Engineer: The target is the ribosome maturation protein SDO1 from Encephalitozoon cuniculi: MFTPLNQKKLVNVSIVTLKKFGRRYELAVYPNKLYEYRNGMRTPLSEILQTDTIYRSVSKGEIARQGDLDLFCRTHEEIVREILDCGYEQKSEATRVYEQEKTEREIVQILRNKVTRGGRHLSEASLREAIGKVHNIYVGNSKKQSQEILSKLEKMGFDRVGVRVSVEMSDKVAEFVKQNGEIHDGYVMIRSDCFPRFKDMCEKEKVRYLILRREEPEDEEIC

The starting design is a 65-residue minibinder: MRLTPEQYERAMEEFRELNSAAFDVIFAFHEATGGDEYDEDALRFYPGIFRALNAIWSEIKRRAQ

In silico complex, binder last:
């Protein structure tokens, strides 16, 4: 088997592509570094990018024109981070499908325990449909994407699942609950996304609380 | 009957002490039963205590208006 002299392909290059404003924007990254970046590792951009150049096409060596970059109305680094956050890595079709489906499953699992409609938990199919109306899922960052989706679904009339607590009531607790939960006849309901802040506030103020019961979604497939 | 600011402050201090003592009992009981958050007796018992404390809190607030 003979390899022609002029067949010097870039090896160990992953391409991240973002389509926005009717244009294509691409970054050349080291293999597997996009996954590390998206999963919360604090990796410097110099370890992720093979170059800080933004391309129209990495494979053709076409650099993005300044006019096309100006459409973002952001700094160069902010554009790079948006491409890394939202762009699609050019891998084999099978790999792309697998990673996309993995991220979707993770988001669905996170949100099934956090969202209701009309006081009822959603089926997985209904939840996937609702997500699709408000968000385009990208690979990685499942927790971050889930928070964004929750905020958007709440604006559409979906309710968040809450944590039920008995808490030492005070002015501080009452004010927190006014913004982040509800007082019921026998417990305080704290929205699940606000519960870490509730715990921090209680520790700071030396307030005790007891979790009575976390609401568990029940699927219609039980039987 | 409305509370003066001084009476209100005194009532809130007494409430804070009552609230703390009630939670001392709650946590002593919770520890003794193994801390199972799905315990049916706990789910009936703790809401009743909170209901009583919240009624006192609400009455103090109502009278401070």
């Amino acid at each position: 088997m003979f390899t022609p002299l002029n067949q010097k392909k870039l090896v160990n290059v992953s391409i991240v592509t973002l389509k926005k404003f009717g244009r294509r924007y691409e970054l050349a990254v080291y293999p597997n570094k996009l996954y590390e970046y998206r999963n919360g590792m604090r990796t410097p951009l110099s370890e992720i990018l093979q170059t800080d150049t933004i391309y129209r096409s990495v494979s053709k060596g076409e650099i993005a024109r300044q006019g096309d970059l100006d459409l973002f109305c952001r700094t160069h680094e902010e554009i790079v981070r948006e491409i890394l956050d939202c762009g699609y890595e050019q891998k084999s079709e099978a790999t792309r499908v697998y990673e996309q489906e993995k991220t979707e499953r993770e988001i669905v699992q996170i949100l099934r325990n956090k969202v209701t409609r009309g006081g009822r938990h959603l089926s997985e199919a209904s939840l996937r449909e609702a997500i699709g109306k408000v968000h385009n899922i990208y690979v990685g960052n499942s927790k971050k994407q889930s928070q964004e989706i929750l905020s958007k679904l709440e604006k559409m009339g979906f309710d968040r699942v809450g944590v039920r607590v008995s808490v030492e009531m005070s002015d501080k607790v009452a004010e927190f609950v006014k913004q982040n939960g509800e007082i019921h006849d026998g417990y305080v309901m704290i929205r699940s996304d606000c519960f870490p802040r509730f715990k921090d506030m209680c520790e700071k103020e030396k307030v005790r609380y007891l979790i009575l019961r976390r609401e568990e979604p029940e699927d219609e497939e039980i039987c | 009957m409305r509370l003066t600011p001084e009476q209100y402050e005194r009532a809130m201090e007494e409430f804070r002490e009552l609230n703390s003592a009630a939670f001392d009992v709650i946590f002593a009981f919770h520890e003794a039963t193994g801390g199972d958050e799905y315990d049916e007796d706990a789910l009936r018992f703790y809401p009743g205590i909170f209901r009583a404390l919240n009624a006192i809190w609400s009455e103090i607030k109502r009278r401070a208006q």

Where does it sit?

Analyst: Its two helices and their connecting loop cover target residues around S166–D171, D185–V188 and R208–R213. The site is mostly strands and loops, with hydrophobic side chains such as M169, L210 and L212 set among charged ones. The structures and the effect of every change are computed, not measured.

Engineer: Binder Y46, in the second helix, rests against target L210 and L212. What does Y46K do?

Analyst: Predicted binding is weaker, so the starting design remains the baseline. The mutant cannot be placed reliably, but a charged lysine is plausibly a poor substitute for a ring lying on leucines.

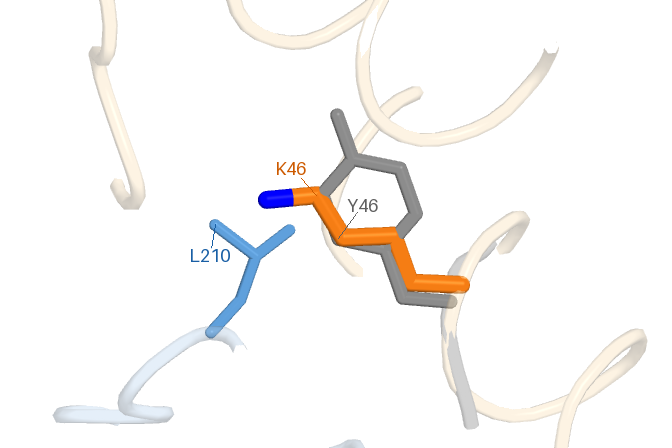
Y46K beside target L210, with the old binder laid onto the new pose, the old side chain gray, the new one orange and the target blue. In every panel, a dashed line is a polar contact in that particular model; a bond that most other predictions lack is treated as absent in the text.

Engineer: In the first helix, binder S20 hydrogen-bonds to target R208 through its backbone. How about S20K?

Analyst: Predicted affinity is essentially unchanged, and serine stays. The lysine's contacts are uncertain, though a backbone bond need not depend on the side chain.

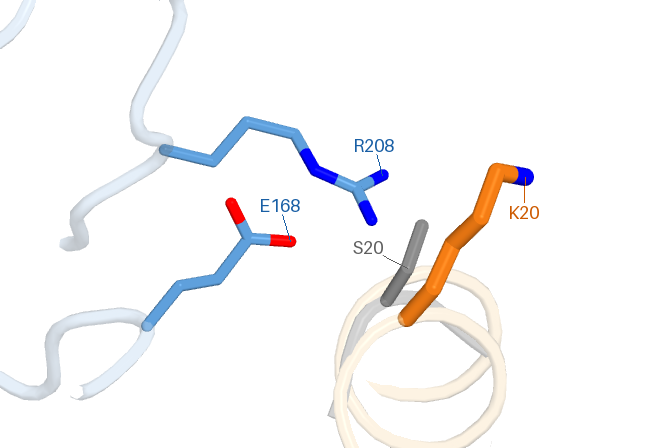
S20K with target E168 and R208.

Engineer: Binder R51, in the second helix, lies against target D185, forming a salt bridge and a hydrogen bond to its backbone. What happens with R51Y?

Analyst: That is expected to reduce affinity. No dependable pose emerges, but tyrosine cannot supply a positive charge to pair with the aspartate, which may be the cost.

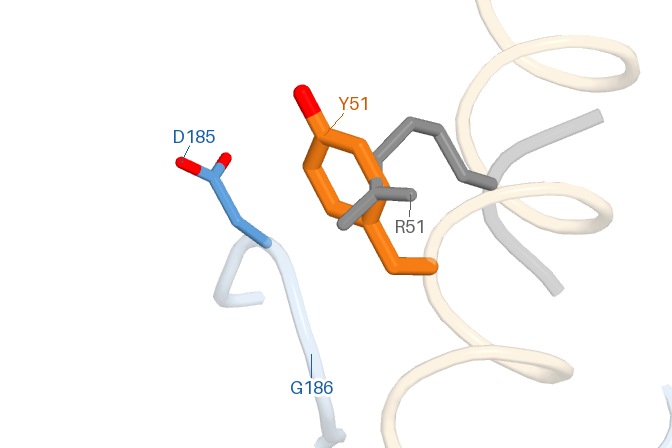
R51Y near target D185 and G186.

Engineer: And F27L? This first-helix phenylalanine sits against target R208 and L210.

Analyst: Predicted affinity falls. Where the leucine ends up is unclear; it probably covers less of that surface than a broad, flat ring does.

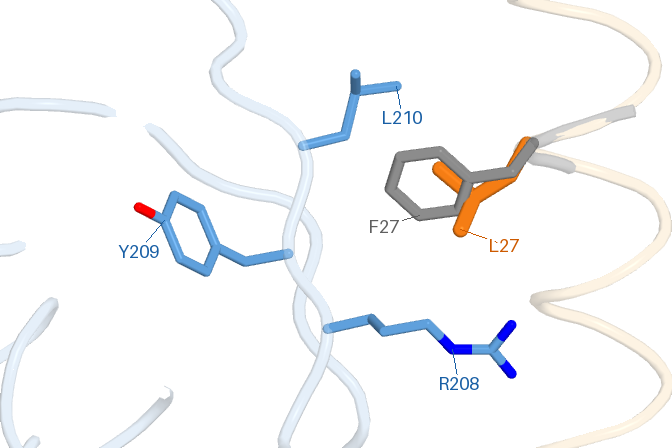
F27L with target R208, Y209 and L210.

Engineer: Binder M12, also in the first helix, only grazes target D171. What about M12N?

Analyst: The mutant is predicted to bind more weakly. Its placement is uncertain, and so faint a contact doesn't explain the loss. Asparagine's lower tendency to form helices might contribute.

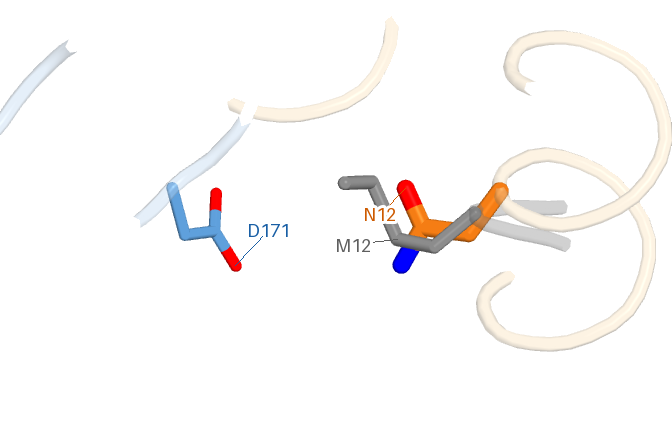
M12N near target D171.

Engineer: Back to binder Y46, on target L210 and L212. How does Y46F fare?

Analyst: Predicted binding is probably weaker, so tyrosine stays. There is no trustworthy pose to interpret. Since both replacements lack the hydroxyl, that group may matter along with the ring.

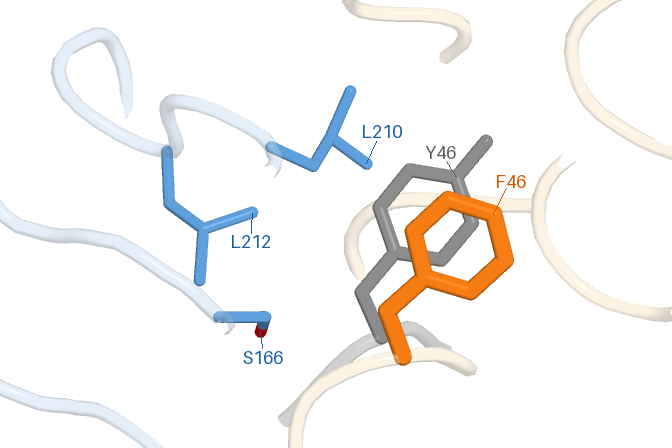
Y46F with target S166, L210 and L212.

Engineer: What does S20E do, at the serine whose backbone bonds to target R208?

Analyst: It is expected to reduce affinity, and its geometry is unresolved. Lysine is tolerated here, so charge is a likelier cause than size: glutamate may be repelled by target E168 or the binder's own D24.

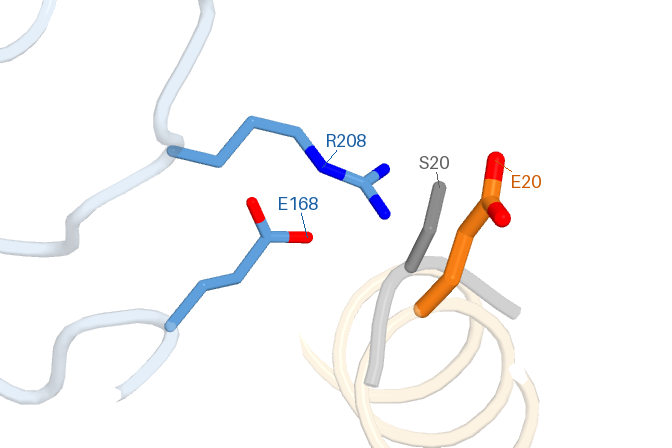
S20E with target E168 and R208.

Engineer: Next door, binder N19 touches target E168 and hydrogen-bonds to the backbone of M169. What comes of N19Q?

Analyst: Predicted affinity rises, and this mutant becomes the baseline. Glutamine makes the same contacts, so they alone don't account for the gain. Its extra methylene may let the amide reach the target backbone with less strain.

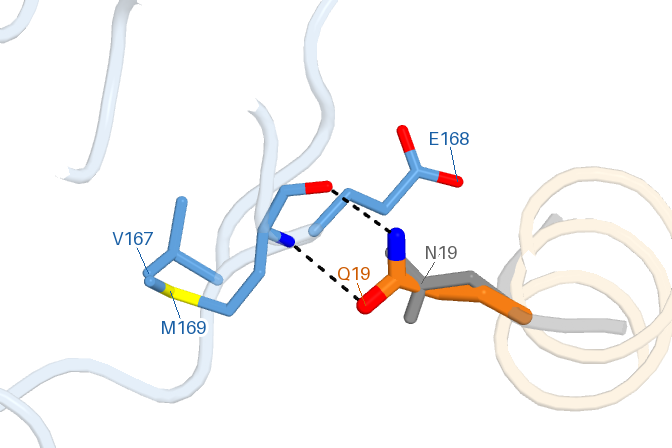
N19Q beside target V167, E168 and M169.

Engineer: Binder P47, in the second helix, lies against target G186. What about P47Q?

Analyst: Predicted binding is stronger, so Q47 joins Q19 in the baseline. Glutamine keeps the G186 contact and also reaches target L212. Replacing proline also restores a backbone NH, which could steady the helix.

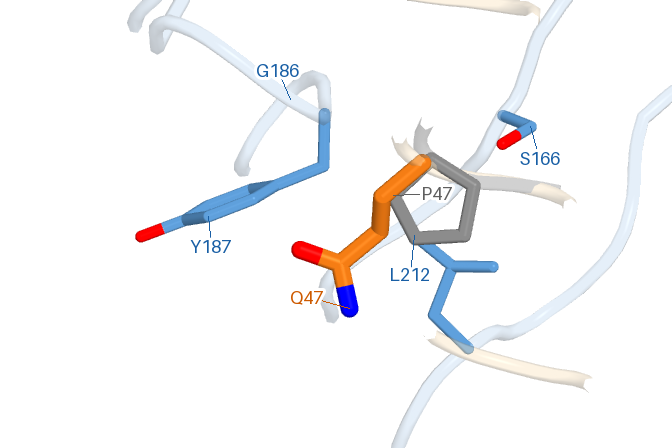
P47Q with target S166, G186, Y187 and L212.

Engineer: Further along that helix, binder W57 covers target M169, S170 and D171. How does W57Y compare?

Analyst: Predicted affinity holds about level, and tryptophan is retained. Tyrosine contacts target M169, S170 and A174, and hydrogen-bonds to D171 and the backbone of S170. Elsewhere, binder E40 loses a salt bridge to target R213. The gains and losses may cancel.

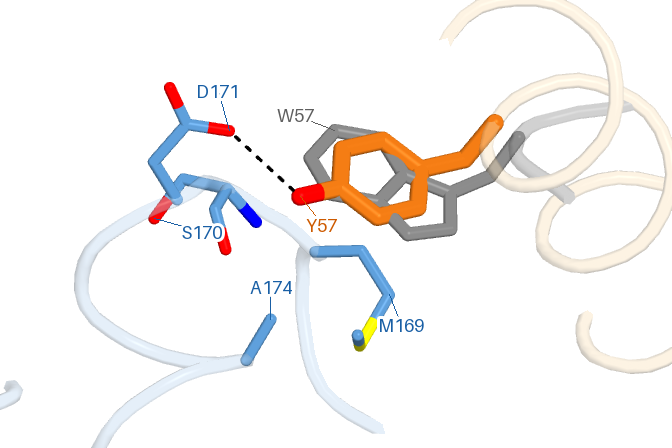
W57Y among target M169, S170, D171 and A174.

Engineer: In the binder's loop, E37 just brushes target I211 and L212. What does E37T do?

Analyst: It is expected to enhance affinity, and it enters the baseline. Threonine settles against target E215. Binder D36 gains a salt bridge to target R213, while binder F27 and Y38 pick up target Y209 and L210, respectively. Binder E40 loses its bridge to R213, and binder Q47 leaves L212. A short, neutral side chain may let the loop sit more comfortably beside the acidic E215.

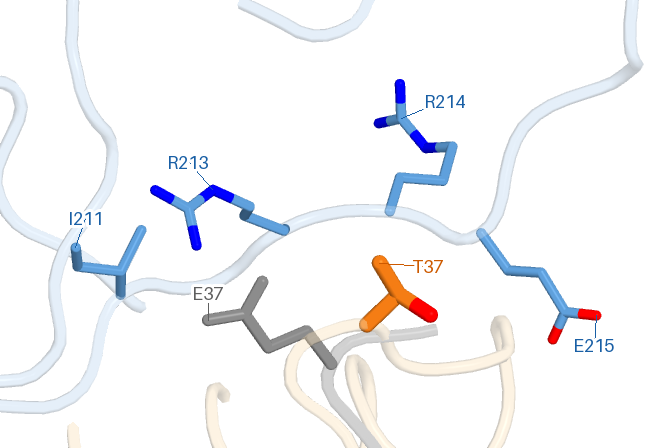
E37T with target I211, R213, R214 and E215.

Engineer: Binder Q47 now touches only target G186. What if Q47P restores the proline?

Analyst: Predicted affinity falls, so glutamine stays. Proline still meets G186, and binder D39 gains contact with target R214 and a hydrogen bond to the backbone of E215. However, binder F27 loses target Y209 and L210, and the bridge from binder D36 to target R213 breaks. Glutamine is thus favored even without its L212 contact, which suggests an effect on helix shape and how the binder seats.

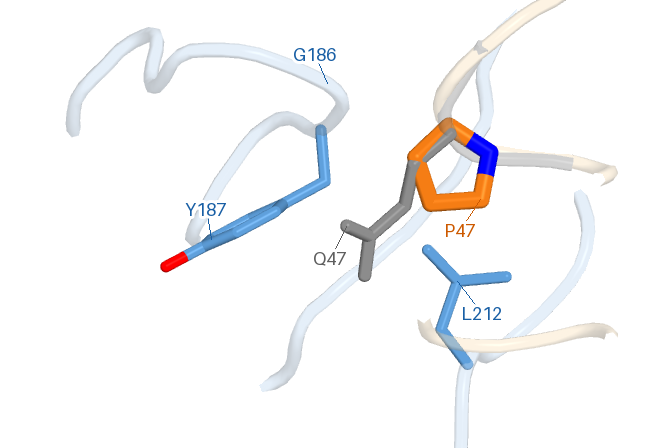
Q47P near target G186, Y187 and L212.

Engineer: In the baseline, binder F27 spans target R208, Y209 and L210. And F27W?

Analyst: There is little difference in predicted binding, and phenylalanine is kept. Tryptophan retains only the L210 contact. Taken with the leucine mutant, this hints that an aromatic ring matters more than its exact set of neighbors.

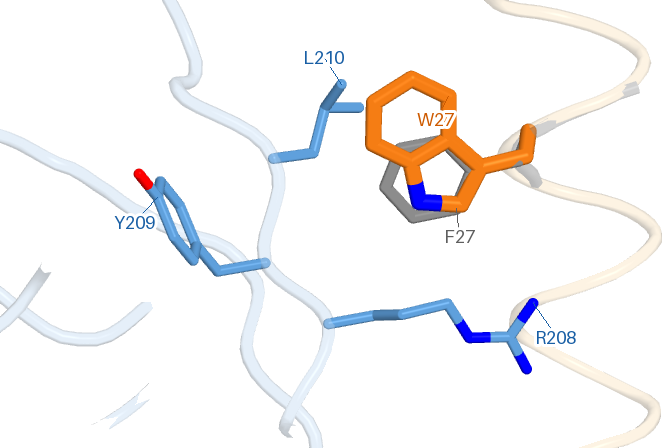
F27W with target R208, Y209 and L210.

Engineer: Binder Y38, in the loop, lies on target L210 and L212, with backbone-to-backbone hydrogen bonds to R213 and E215. What happens with Y38Q?

Analyst: Weaker binding is predicted. Glutamine only skims target R213 and E216. Binder T37 moves from target E215 to L212, bonding to its backbone, and binder E40 replaces D36 as the partner of R213. Binder F27 also loses target Y209. The tyrosine ring seems to anchor the loop so that the backbones can pair.

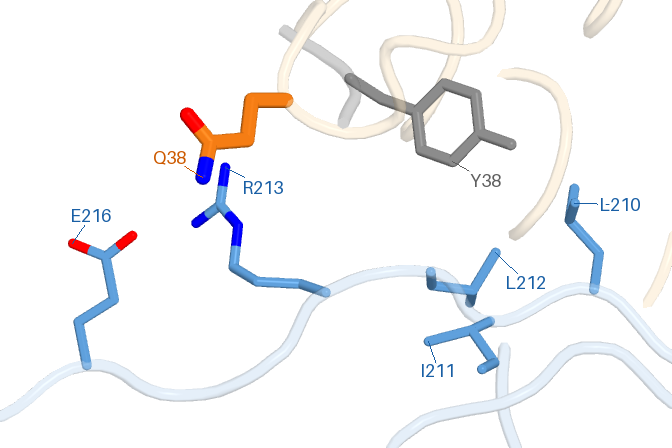
Y38Q with target L210, I211, L212, R213 and E216.

Engineer: Binder D24, in the first helix, forms a salt bridge with target R208. How about D24T?

Analyst: Predicted affinity drops, and the baseline stands. Threonine hydrogen-bonds to R208 but cannot pair charges with it. Binder F27 trades target Y209 for I222, binder T37 trades E215 for a bond to the R213 backbone, and binder Y38 gains R214. Binder D36 loses its bridge to R213. The charge pair at R208 probably helps hold the wider interface in register.

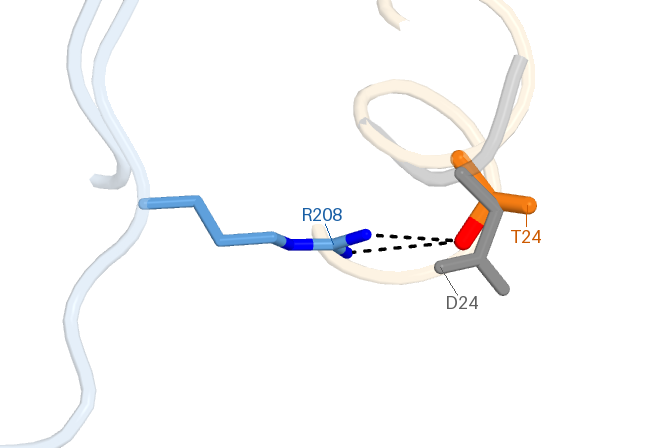
D24T beside target R208.

Engineer: Which design comes out best overall?

Analyst: The one carrying N19Q, E37T and P47Q, with a confidently modelled interface and far stronger predicted binding than the start: MRLTPEQYERAMEEFRELQSAAFDVIFAFHEATGGDTYDEDALRFYQGIFRALNAIWSEIKRRAQ

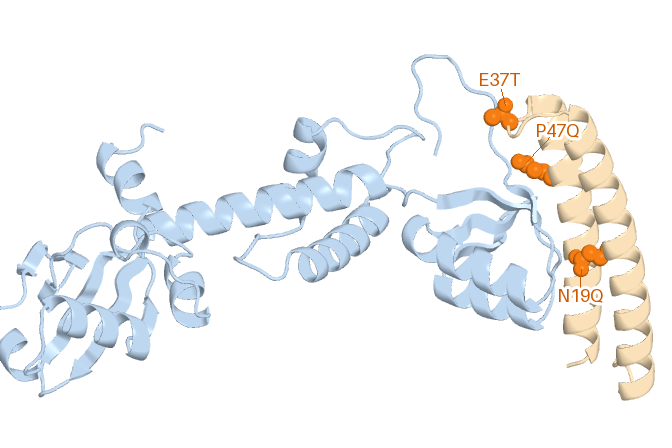
The final complex, with the target pale blue, the binder pale orange and the side chains changed by N19Q, E37T and P47Q as orange spheres.

Engineer: So what does this target want from a binder?

Analyst: The predictions favor aromatic cover over the target's L210 and L212 region: tyrosine at binder position 38, probably tyrosine at 46, and phenylalanine or tryptophan at 27. Either tryptophan or tyrosine serves at 57, over target M169. Binder F23 and F50 also make broad contacts, though no mutant tests them.

Around those rings, the predictions favor complementary charges, with binder D24 facing target R208 and binder R51 facing target D185. They also prefer glutamine at 19 to reach the target backbone, glutamine at 47 in the helix, and a small, neutral threonine at 37. They argue against proline at 47, glutamate at 20 or 37, asparagine at 12, neutralizing D24 or R51, and giving up the rings at 27, 38 or 46.